Target: DUF4224 domain-containing protein from Neisseriaceae, possibly a single domain of it: MTNTFLTREETVQLTGRKQPKKQAETLRKNGIPFFTNAAGYPVVSRSVLEGKPQKHKPDKPRWQPAV

Starting nanobody, numbered sequentially along the chain: QVQLVESGGGSVQAGGSLRLSCAASGNTDGIIAYGWFRQAPGKEREGVAALLPIIGSTYYADSVKGRFTVSLDNAKNTVYLQMNSLKPEDTALYYCAAADIGNWSRNPGGIRYNYWGQGTQVTVSA

In silico complex, binder last:
């Protein structure tokens, strides 16, 4: 079983911010959807990070077919 | 800000192994991807491997699948590239790179790495 939503620690890793208002600001700025729980913390679905695979030939200095 | 310092490069005979290290220092909160890239003389820089710390996913170029393994030691903020069964065509300058949320893309090929190390040379003799 995997968690449907990021943990608080994972949300800190994602946003680089520890304060919930700053986390929400960062998520909005980058167009990442979230809900706010009763404690005021943003809740982000893990599926936001999972991306869809694309069938492209890698040909540039950036390598990342699945993210 | 994050600084990346690679180490572990060197010379090895074909079929040998090397382990590269990339020490991340500074504030690593907000880093959403680490990557290894390489550039051989006269060629474009190419992606080798990537690791997404939050979901634990790893990705490899076809040319290195089954031979290279990327990993992260969170306690040391150090990314490793274990390179096995090395071939002369693996000879290159290897770079560690990192990306933050501002460079995130839903398209898997769209992540742009905005922090780079200085590079470490790997030379594989026939």
């Amino acid at each position: 079983m995997t968690n449907t939503f990021l943990t608080r620690e994972e949300t800190v890793q994602l946003t680089g911010r520890k304060q919930p208002k700053k986390q929400a600001e960062t998520l909005r700025k980058n167009g990442i959807p979230f809900f706010t729980n009763a404690a005021g913390y943003p809740v982000v679905s893990r599926s936001v990070l999972e991306g869809k695979p694309q069938k492209h030939k890698p040909d540039k200095p950036r390598w990342q077919p699945a993210v | 800000q994050v600084q990346l310092v690679e180490s572990g490069g060197g010379s090895v005979q074909a079929g040998g192994s090397l382990r590269l290290s990339c020490a991340a220092s500074g504030n690593t909160d907000g880093i959403i991807a680490y990557g290894w890239f390489r550039q051989a003389p006269g060629k474009e820089r190419e992606g080798v491997a990537a690791l997404l710390p939050i979901i634990g996913s790893t990705y490899y170029a076809d040319s290195v699948k089954g031979r290279f393994t990327v990993s992260l030691d969170n306690a040391k903020n150090t990314v490793y590239l274990q390179m096995n069964s090395l071939k002369p065509e693996d000879t290159a300058l290897y770079y560690c790179a990192a990306a933050d949320i501002g460079n995130w893309s839903r398209n898997p090929g769209g992540i742009r790495y905005n922090y780079w190390g200085q590079g470490t040379q790997v030379t594989v003799s026939a």

All structures and binding outcomes here are computer predictions, and none was measured.

## Mutant 1

Bearing T28→I + I32→M + I101→N, the binder was predicted to bind the target less strongly than its parent, the starting design. The mutations made CDR1 position 28 hydrophobic, put a more flexible side chain at 32, and made CDR3 position 101 polar. Neither protein could be placed reliably on the target, so contacts offered no explanation. The parent was kept.

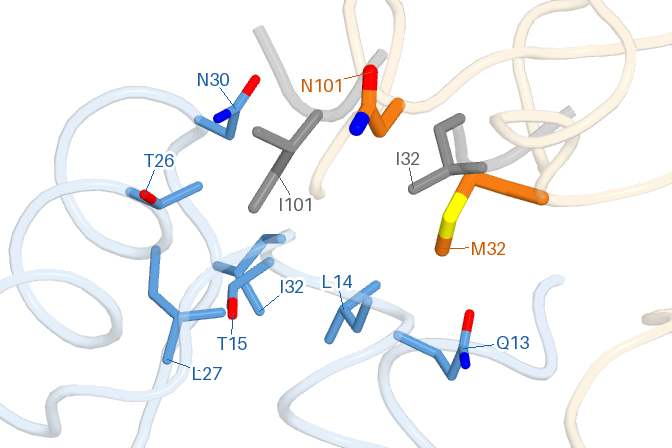
Binder I101→N and I32→M near target Q13, L14, T15, T26, L27, N30 and I32, with old side chains gray, new ones orange and target residues blue. Throughout, dashed lines are the polar contacts of just the one model drawn; the description keeps to bonds found in a majority of the models.

## Mutant 2

The next model carried G30→L + A50→G + R112→Y, which appeared to impair binding. CDR1 gained bulk in place of a flexible glycine, CDR2 lost a methyl group, and CDR3 traded a positive charge for an aromatic ring. The binding mode remained uncertain, and the mutations were dropped.

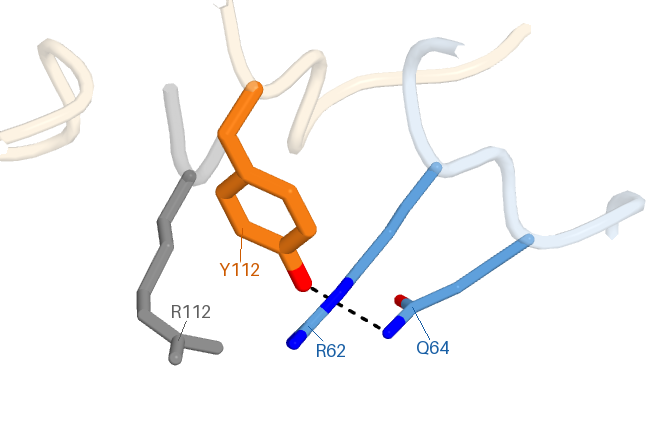
Binder R112→Y, shown with target R62 and Q64.

## Mutant 3

With T28→I + G30→S, the parent was expected to remain the better binder and was retained. Both mutations lay in CDR1, one removing a hydroxyl and the other adding one. Again there was no dependable complex in which to look for a cause.

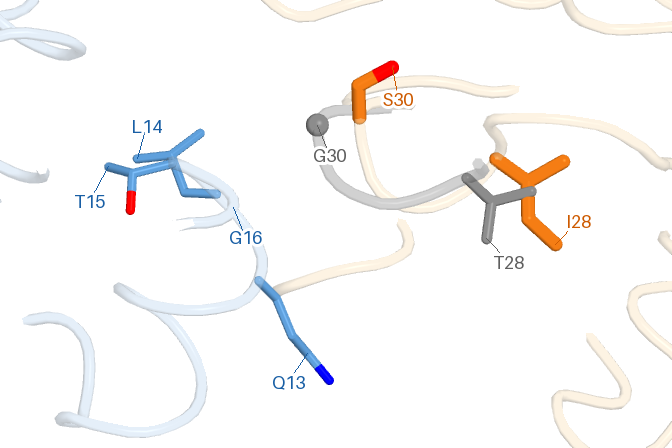
Binder G30→S and T28→I beside target Q13, L14, T15 and G16.

## Mutant 4

L52→P versus the parent: predicted worse, not kept. Proline restricts the backbone and removes its amide hydrogen, which might have disturbed CDR2, but without a settled orientation on the target this remained a guess.

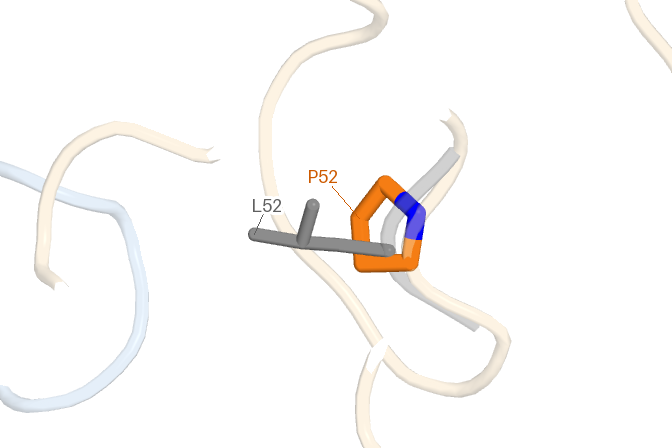
Binder L52→P, with the old binder laid onto the new pose and no target residue close enough to draw.

## Mutant 5

With I54→R + P108→Y, the binder had weaker predicted binding. A long, charged side chain replaced a hydrophobic one in CDR2, and a large aromatic replaced a rigid proline in CDR3. The model still found no convincing placement, and the starting design stayed the parent.

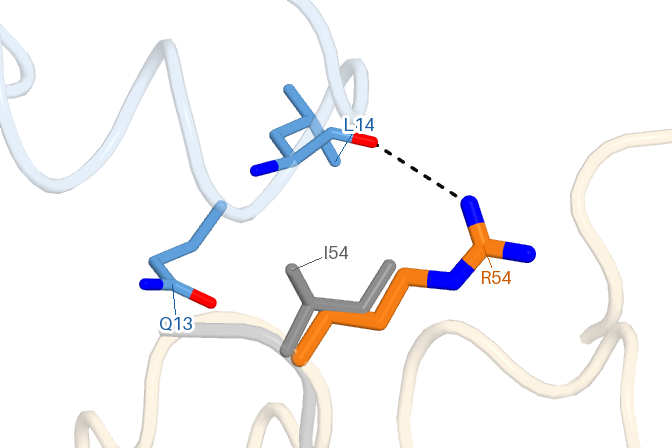
Binder I54→R near target Q13 and L14, with the old binder laid onto the new pose.

## Mutant 6

Modeling G30→L + I101→T + W104→F suggested that the combination impaired binding. It enlarged CDR1 position 30 while shrinking two hydrophobic CDR3 side chains, taking away the indole NH at 104. No contacts could be trusted before or after, and the mutant was set aside.

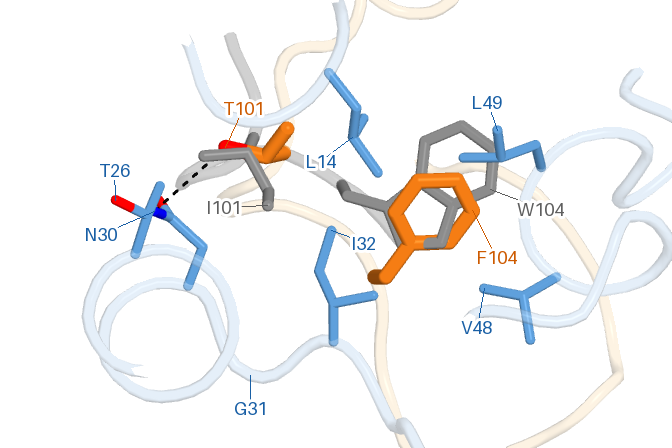
Binder I101→T and W104→F with target L14, T26, N30, G31, I32, V48 and L49.

## Mutant 7

With S105→H + G109→A + I111→Y, all in CDR3, the parent was outperformed by a wide margin in predicted binding. For the first time the binder had a well-defined position on the target. Binder A109 rested against target P58, and binder Y111 hydrogen-bonded to the backbone of target L49, something an isoleucine side chain cannot do. Binder H105 made no consistent contact.

The new hydroxyl may have anchored the loop, and alanine may have stiffened it, but the individual effects could not be separated. This mutant became the parent.

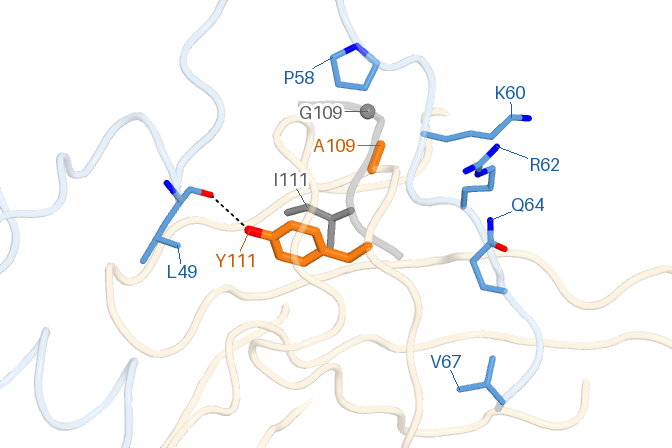
Binder G109→A and I111→Y with target L49, P58, K60, R62, Q64 and V67.

## Mutant 8

L52→I + I101→K + G110→K versus the parent: predicted far worse, and the defined binding mode was lost. In the parent, binder L52 only grazed target L49 and E50, and binder G110 only grazed target R62. Binder I101, however, sat against target L14, N30 and I32. Putting a charge into that largely hydrophobic patch was the likeliest cause, though it was not tested alone. The parent stood.

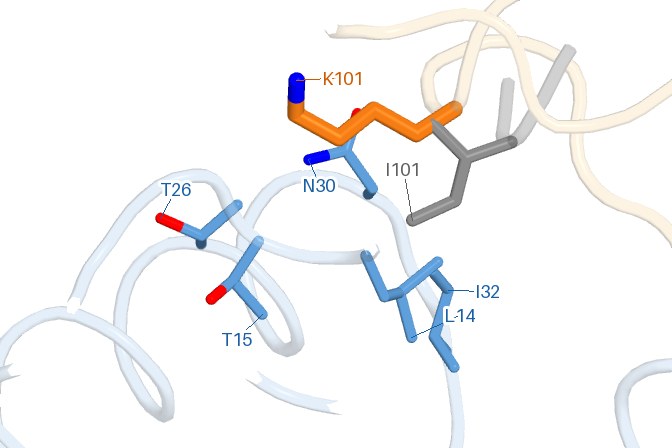
Binder I101→K among target L14, T15, T26, N30 and I32.

## Mutant 9

Carrying G102→Q, the binder was predicted to bind about as strongly as before. This CDR3 position made only glancing contact with target N30, whether it held glycine or glutamine. There seemed to be room for the amide side chain but little use for it, so glycine was retained.

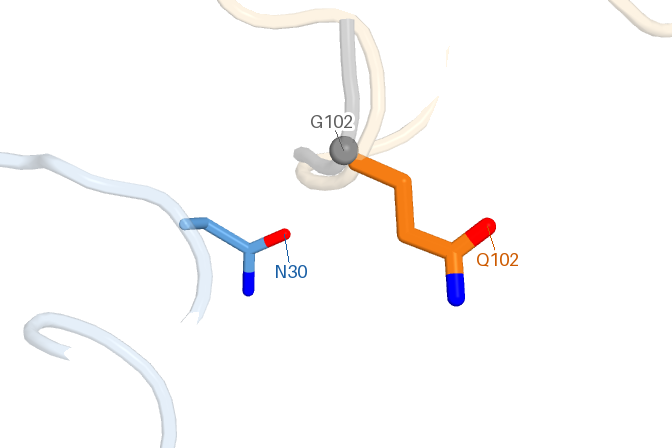
Binder G102→Q next to target N30.

## Mutant 10

The mutation modeled here was D29→Y, and it appeared to enhance binding. In CDR1, the aspartate had touched only target G16, whereas the tyrosine lay across target V12, Q13 and G16. The backbone of neighboring binder T28 also gained a hydrogen bond to target Q13.

As a single mutation, it could take the credit. A broad ring probably covered this end of the target helix better than a short carboxylate, which is costly to strip of water. Y29 was carried forward.

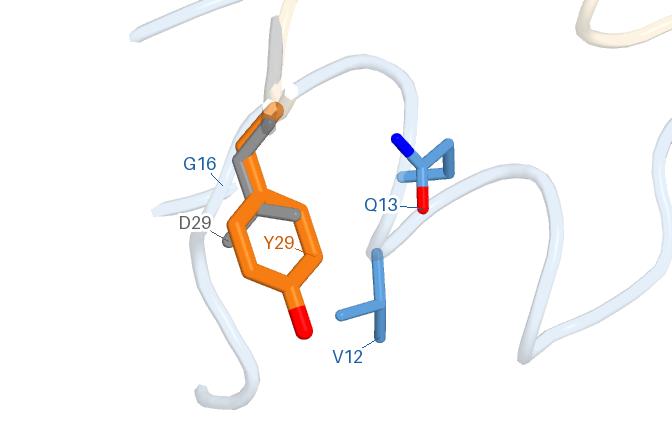
Binder D29→Y against target V12, Q13 and G16.

## Mutant 11

Against T28→Y + Y29→L + I101→Y, the parent was expected to be much the better binder, and it was kept. The mutant no longer had a reliable placement. It had given up the ring that covered target V12, Q13 and G16, added bulk at 28, and put a large aromatic where binder I101 met target L14, N30 and I32. Lost coverage in CDR1 and crowding in CDR3 were both plausible causes.

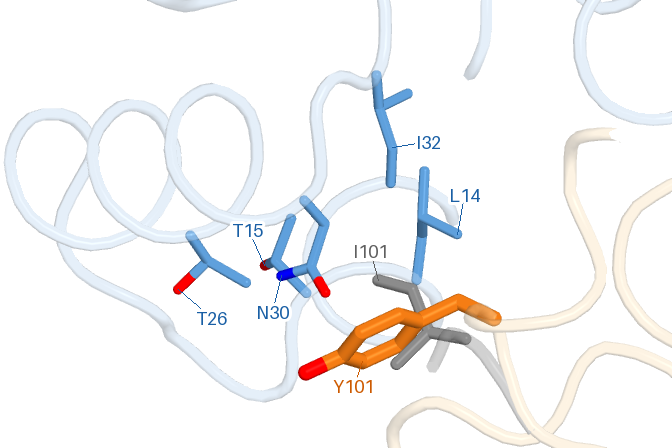
Binder I101→Y among target L14, T15, T26, N30 and I32.

## Mutant 12

T28→N + I54→Q + Y113→F versus the parent: predicted far worse, not kept. Binder N28 preserved the backbone hydrogen bond to target Q13. In CDR2, Q54 still met target L6, E10, Q13 and L14, but lost the contact that isoleucine had made with target L49. In CDR3, where Y113 had only brushed target Q64, F113 leaned on target W63 and formed main-chain hydrogen bonds with target Q64 and A66.

Elsewhere, binder S57 lost its hydrogen bond to target E50, and binder W104 lost both its packing and its hydrogen bond with target V48. A polar amide among the target's leucines may have loosened the central interface, at a cost that new contacts with the target's tail did not repay.

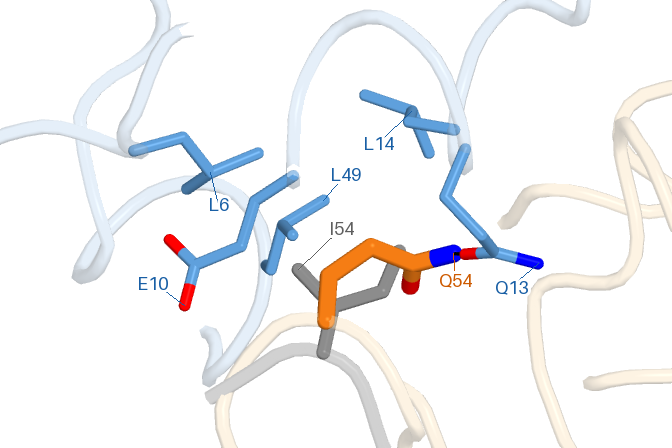
Binder I54→Q with target L6, E10, Q13, L14 and L49.

## Mutant 13

Bearing G110→K + N114→D, the binder was predicted to bind more strongly, and it became the parent. The slight contacts of these CDR3 positions, with target R62 and A66 respectively, gave way to no lasting ones. Hydrogen bonds also disappeared between binder S57 and target E50, binder W104 and the target V48 backbone, and binder Y111 and the target L49 backbone.

The contacts did not explain the gain. Still, the tolerance of K110 here made it a less likely culprit in mutant 8.

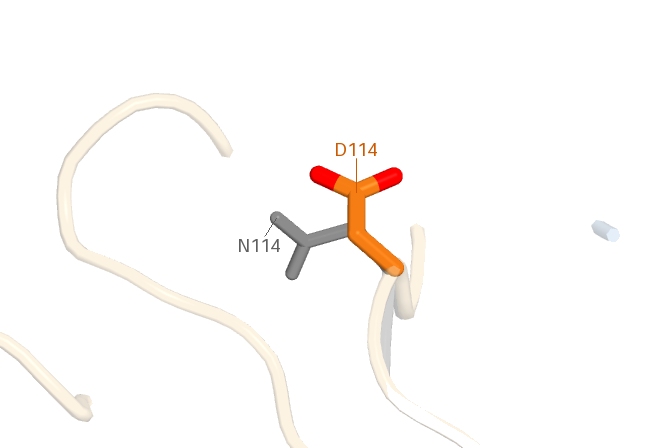
Binder N114→D, with the old binder laid onto the new pose and no target residue near enough to show.

## Mutant 14

In the model, T28→R + Y29→F + I54→L appeared to impair binding. Binder R28 kept the backbone hydrogen bond to target Q13, and F29 covered target V12, Q13 and G16 as tyrosine had. Binder L54 retained target E10, Q13, L14 and L49, lost target L6, and gained a hydrogen bond from its backbone to target R46.

Such similar contacts gave no clear cause. The added charge, the missing hydroxyl or the different branching of leucine could each have mattered. The parent was unchanged.

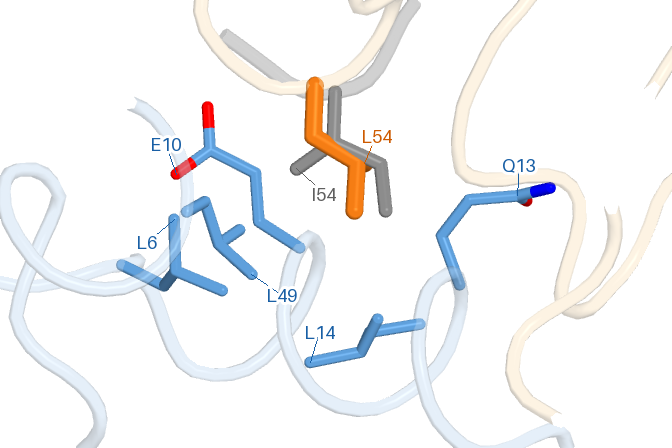
Binder I54→L with target L6, E10, Q13, L14 and L49.

## Mutant 15

With G102→Q, now tried on the newer background, the parent was roughly matched in predicted binding. As in mutant 9, either residue just skimmed target N30, which suggested a tolerant position at the rim of the interface. Glycine stayed.

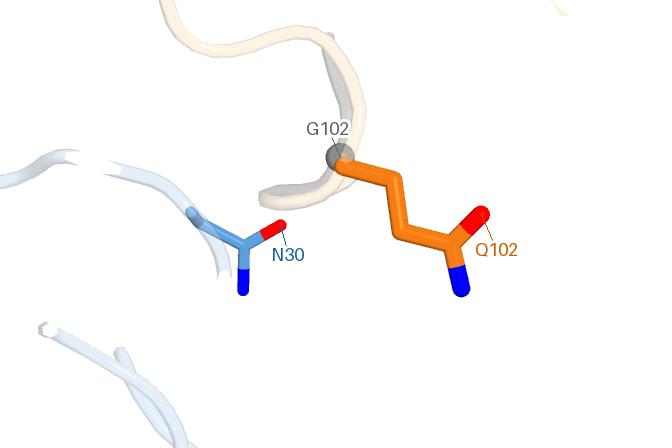
Binder G102→Q alongside target N30.

## Mutant 16

T28→I + I32→L + L52→G versus the parent: predicted better, adopted as the new parent. Binder I28 made no persistent contact, giving up the backbone hydrogen bond to target Q13. Binder L32 lightly touched target L49 as well as target L14, which isoleucine had already reached. Binder G52 dropped leucine's marginal contacts with target L49 and E50.

Binder W104 regained its hydrogen bond to the target V48 backbone, while binder I54 lost contact with target L6. Removing bulk at 52 may have let the loops settle differently, but no mutation was isolated. T28→I had also appeared in mutants 1 and 3, so its presence alone did not determine the result.

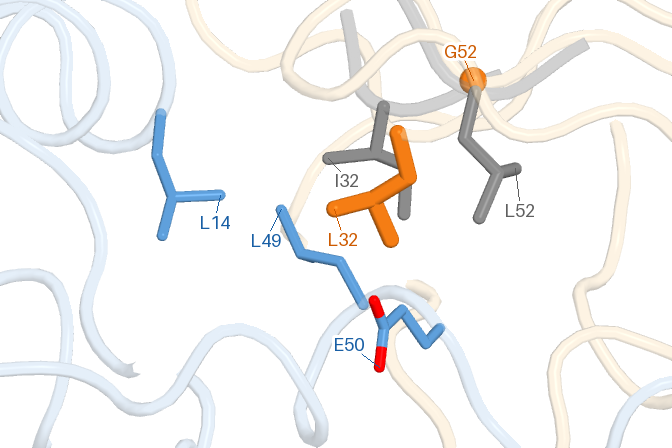
Binder I32→L and L52→G with target L14, L49 and E50.

## Mutant 17

Bearing Y29→F + I101→F, the binder was predicted to bind far less strongly and could no longer be positioned with confidence. The parent's Y29 had covered target V12, Q13 and G16, and its I101 had met target L14, N30 and I32. Because F29 had preserved those CDR1 contacts in mutant 14, suspicion fell mainly on F101. A rigid ring was probably too large for this site, hydrophobic though it was. The parent was retained.

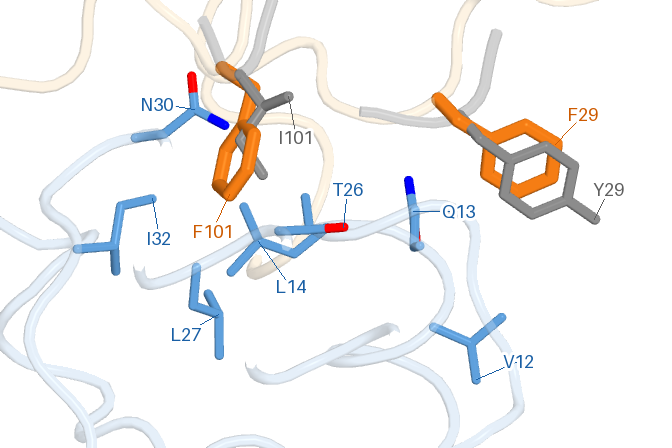
Binder I101→F and Y29→F with target V12, Q13, L14, T26, L27, N30 and I32.

## Final design

Mutant 16 was the best overall, with a confidently modeled interface and far better predicted binding than the start. It carried T28→I + D29→Y + I32→L + L52→G + S105→H + G109→A + G110→K + I111→Y + N114→D.

Final sequence: QVQLVESGGGSVQAGGSLRLSCAASGNIYGILAYGWFRQAPGKEREGVAALGPIIGSTYYADSVKGRFTVSLDNAKNTVYLQMNSLKPEDTALYYCAAADIGNWHRNPAKYRYDYWGQGTQVTVSA

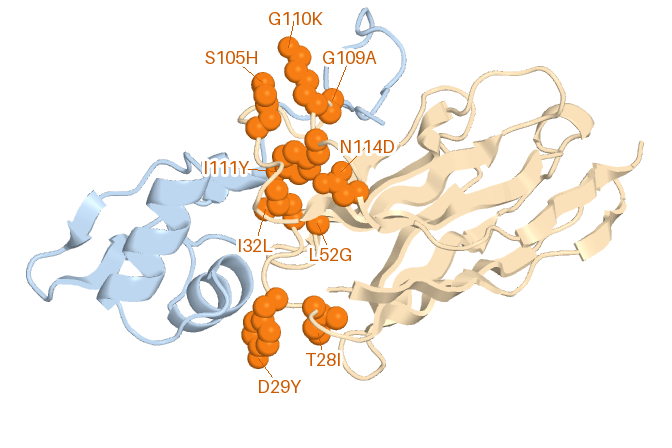
The whole final complex, with the target pale blue, the binder pale orange and the side chains that differ from the start as orange spheres.

## What the target wants

The predictions favored compact hydrophobic side chains around target L14, I32 and L49, with aromatics to either side. In CDR1, they favored tyrosine at binder 29, over target V12, Q13 and G16, the only gain traced to a single mutation. Next to it, binder G30 formed a main-chain hydrogen bond with target Q13, and every mutant replacing this glycine scored worse, though all predated a defined complex.

In CDR2, isoleucine was preferred at binder 54, against target E10, Q13, L14 and L49. Binder I55 lay on target R46, L49 and E50, and binder Y59 hydrogen-bonded to the target E50 backbone, but neither was varied.

In CDR3, the predictions favored isoleucine at binder 101, against target L14, N30 and I32. Binder W104 spanned target G31, I32, P33 and V48 and hydrogen-bonded to the V48 backbone, a dual role suited to tryptophan. Binder P108 rested on target E50 and G51. The combination of binder H105, A109 and Y111 first brought a defined complex, although its initial contacts were not among the main ones at the end.

The models argued against polar, charged or aromatic replacements at binder 101, and against arginine, glutamine or even leucine at 54, though all were tested alongside other mutations. Glutamine at 102 offered nothing, and extra contact with the target's tail did not make up for losses at the center. Well-fitted hydrophobic packing appeared to be a better guide to predicted binding than added hydrogen bonds.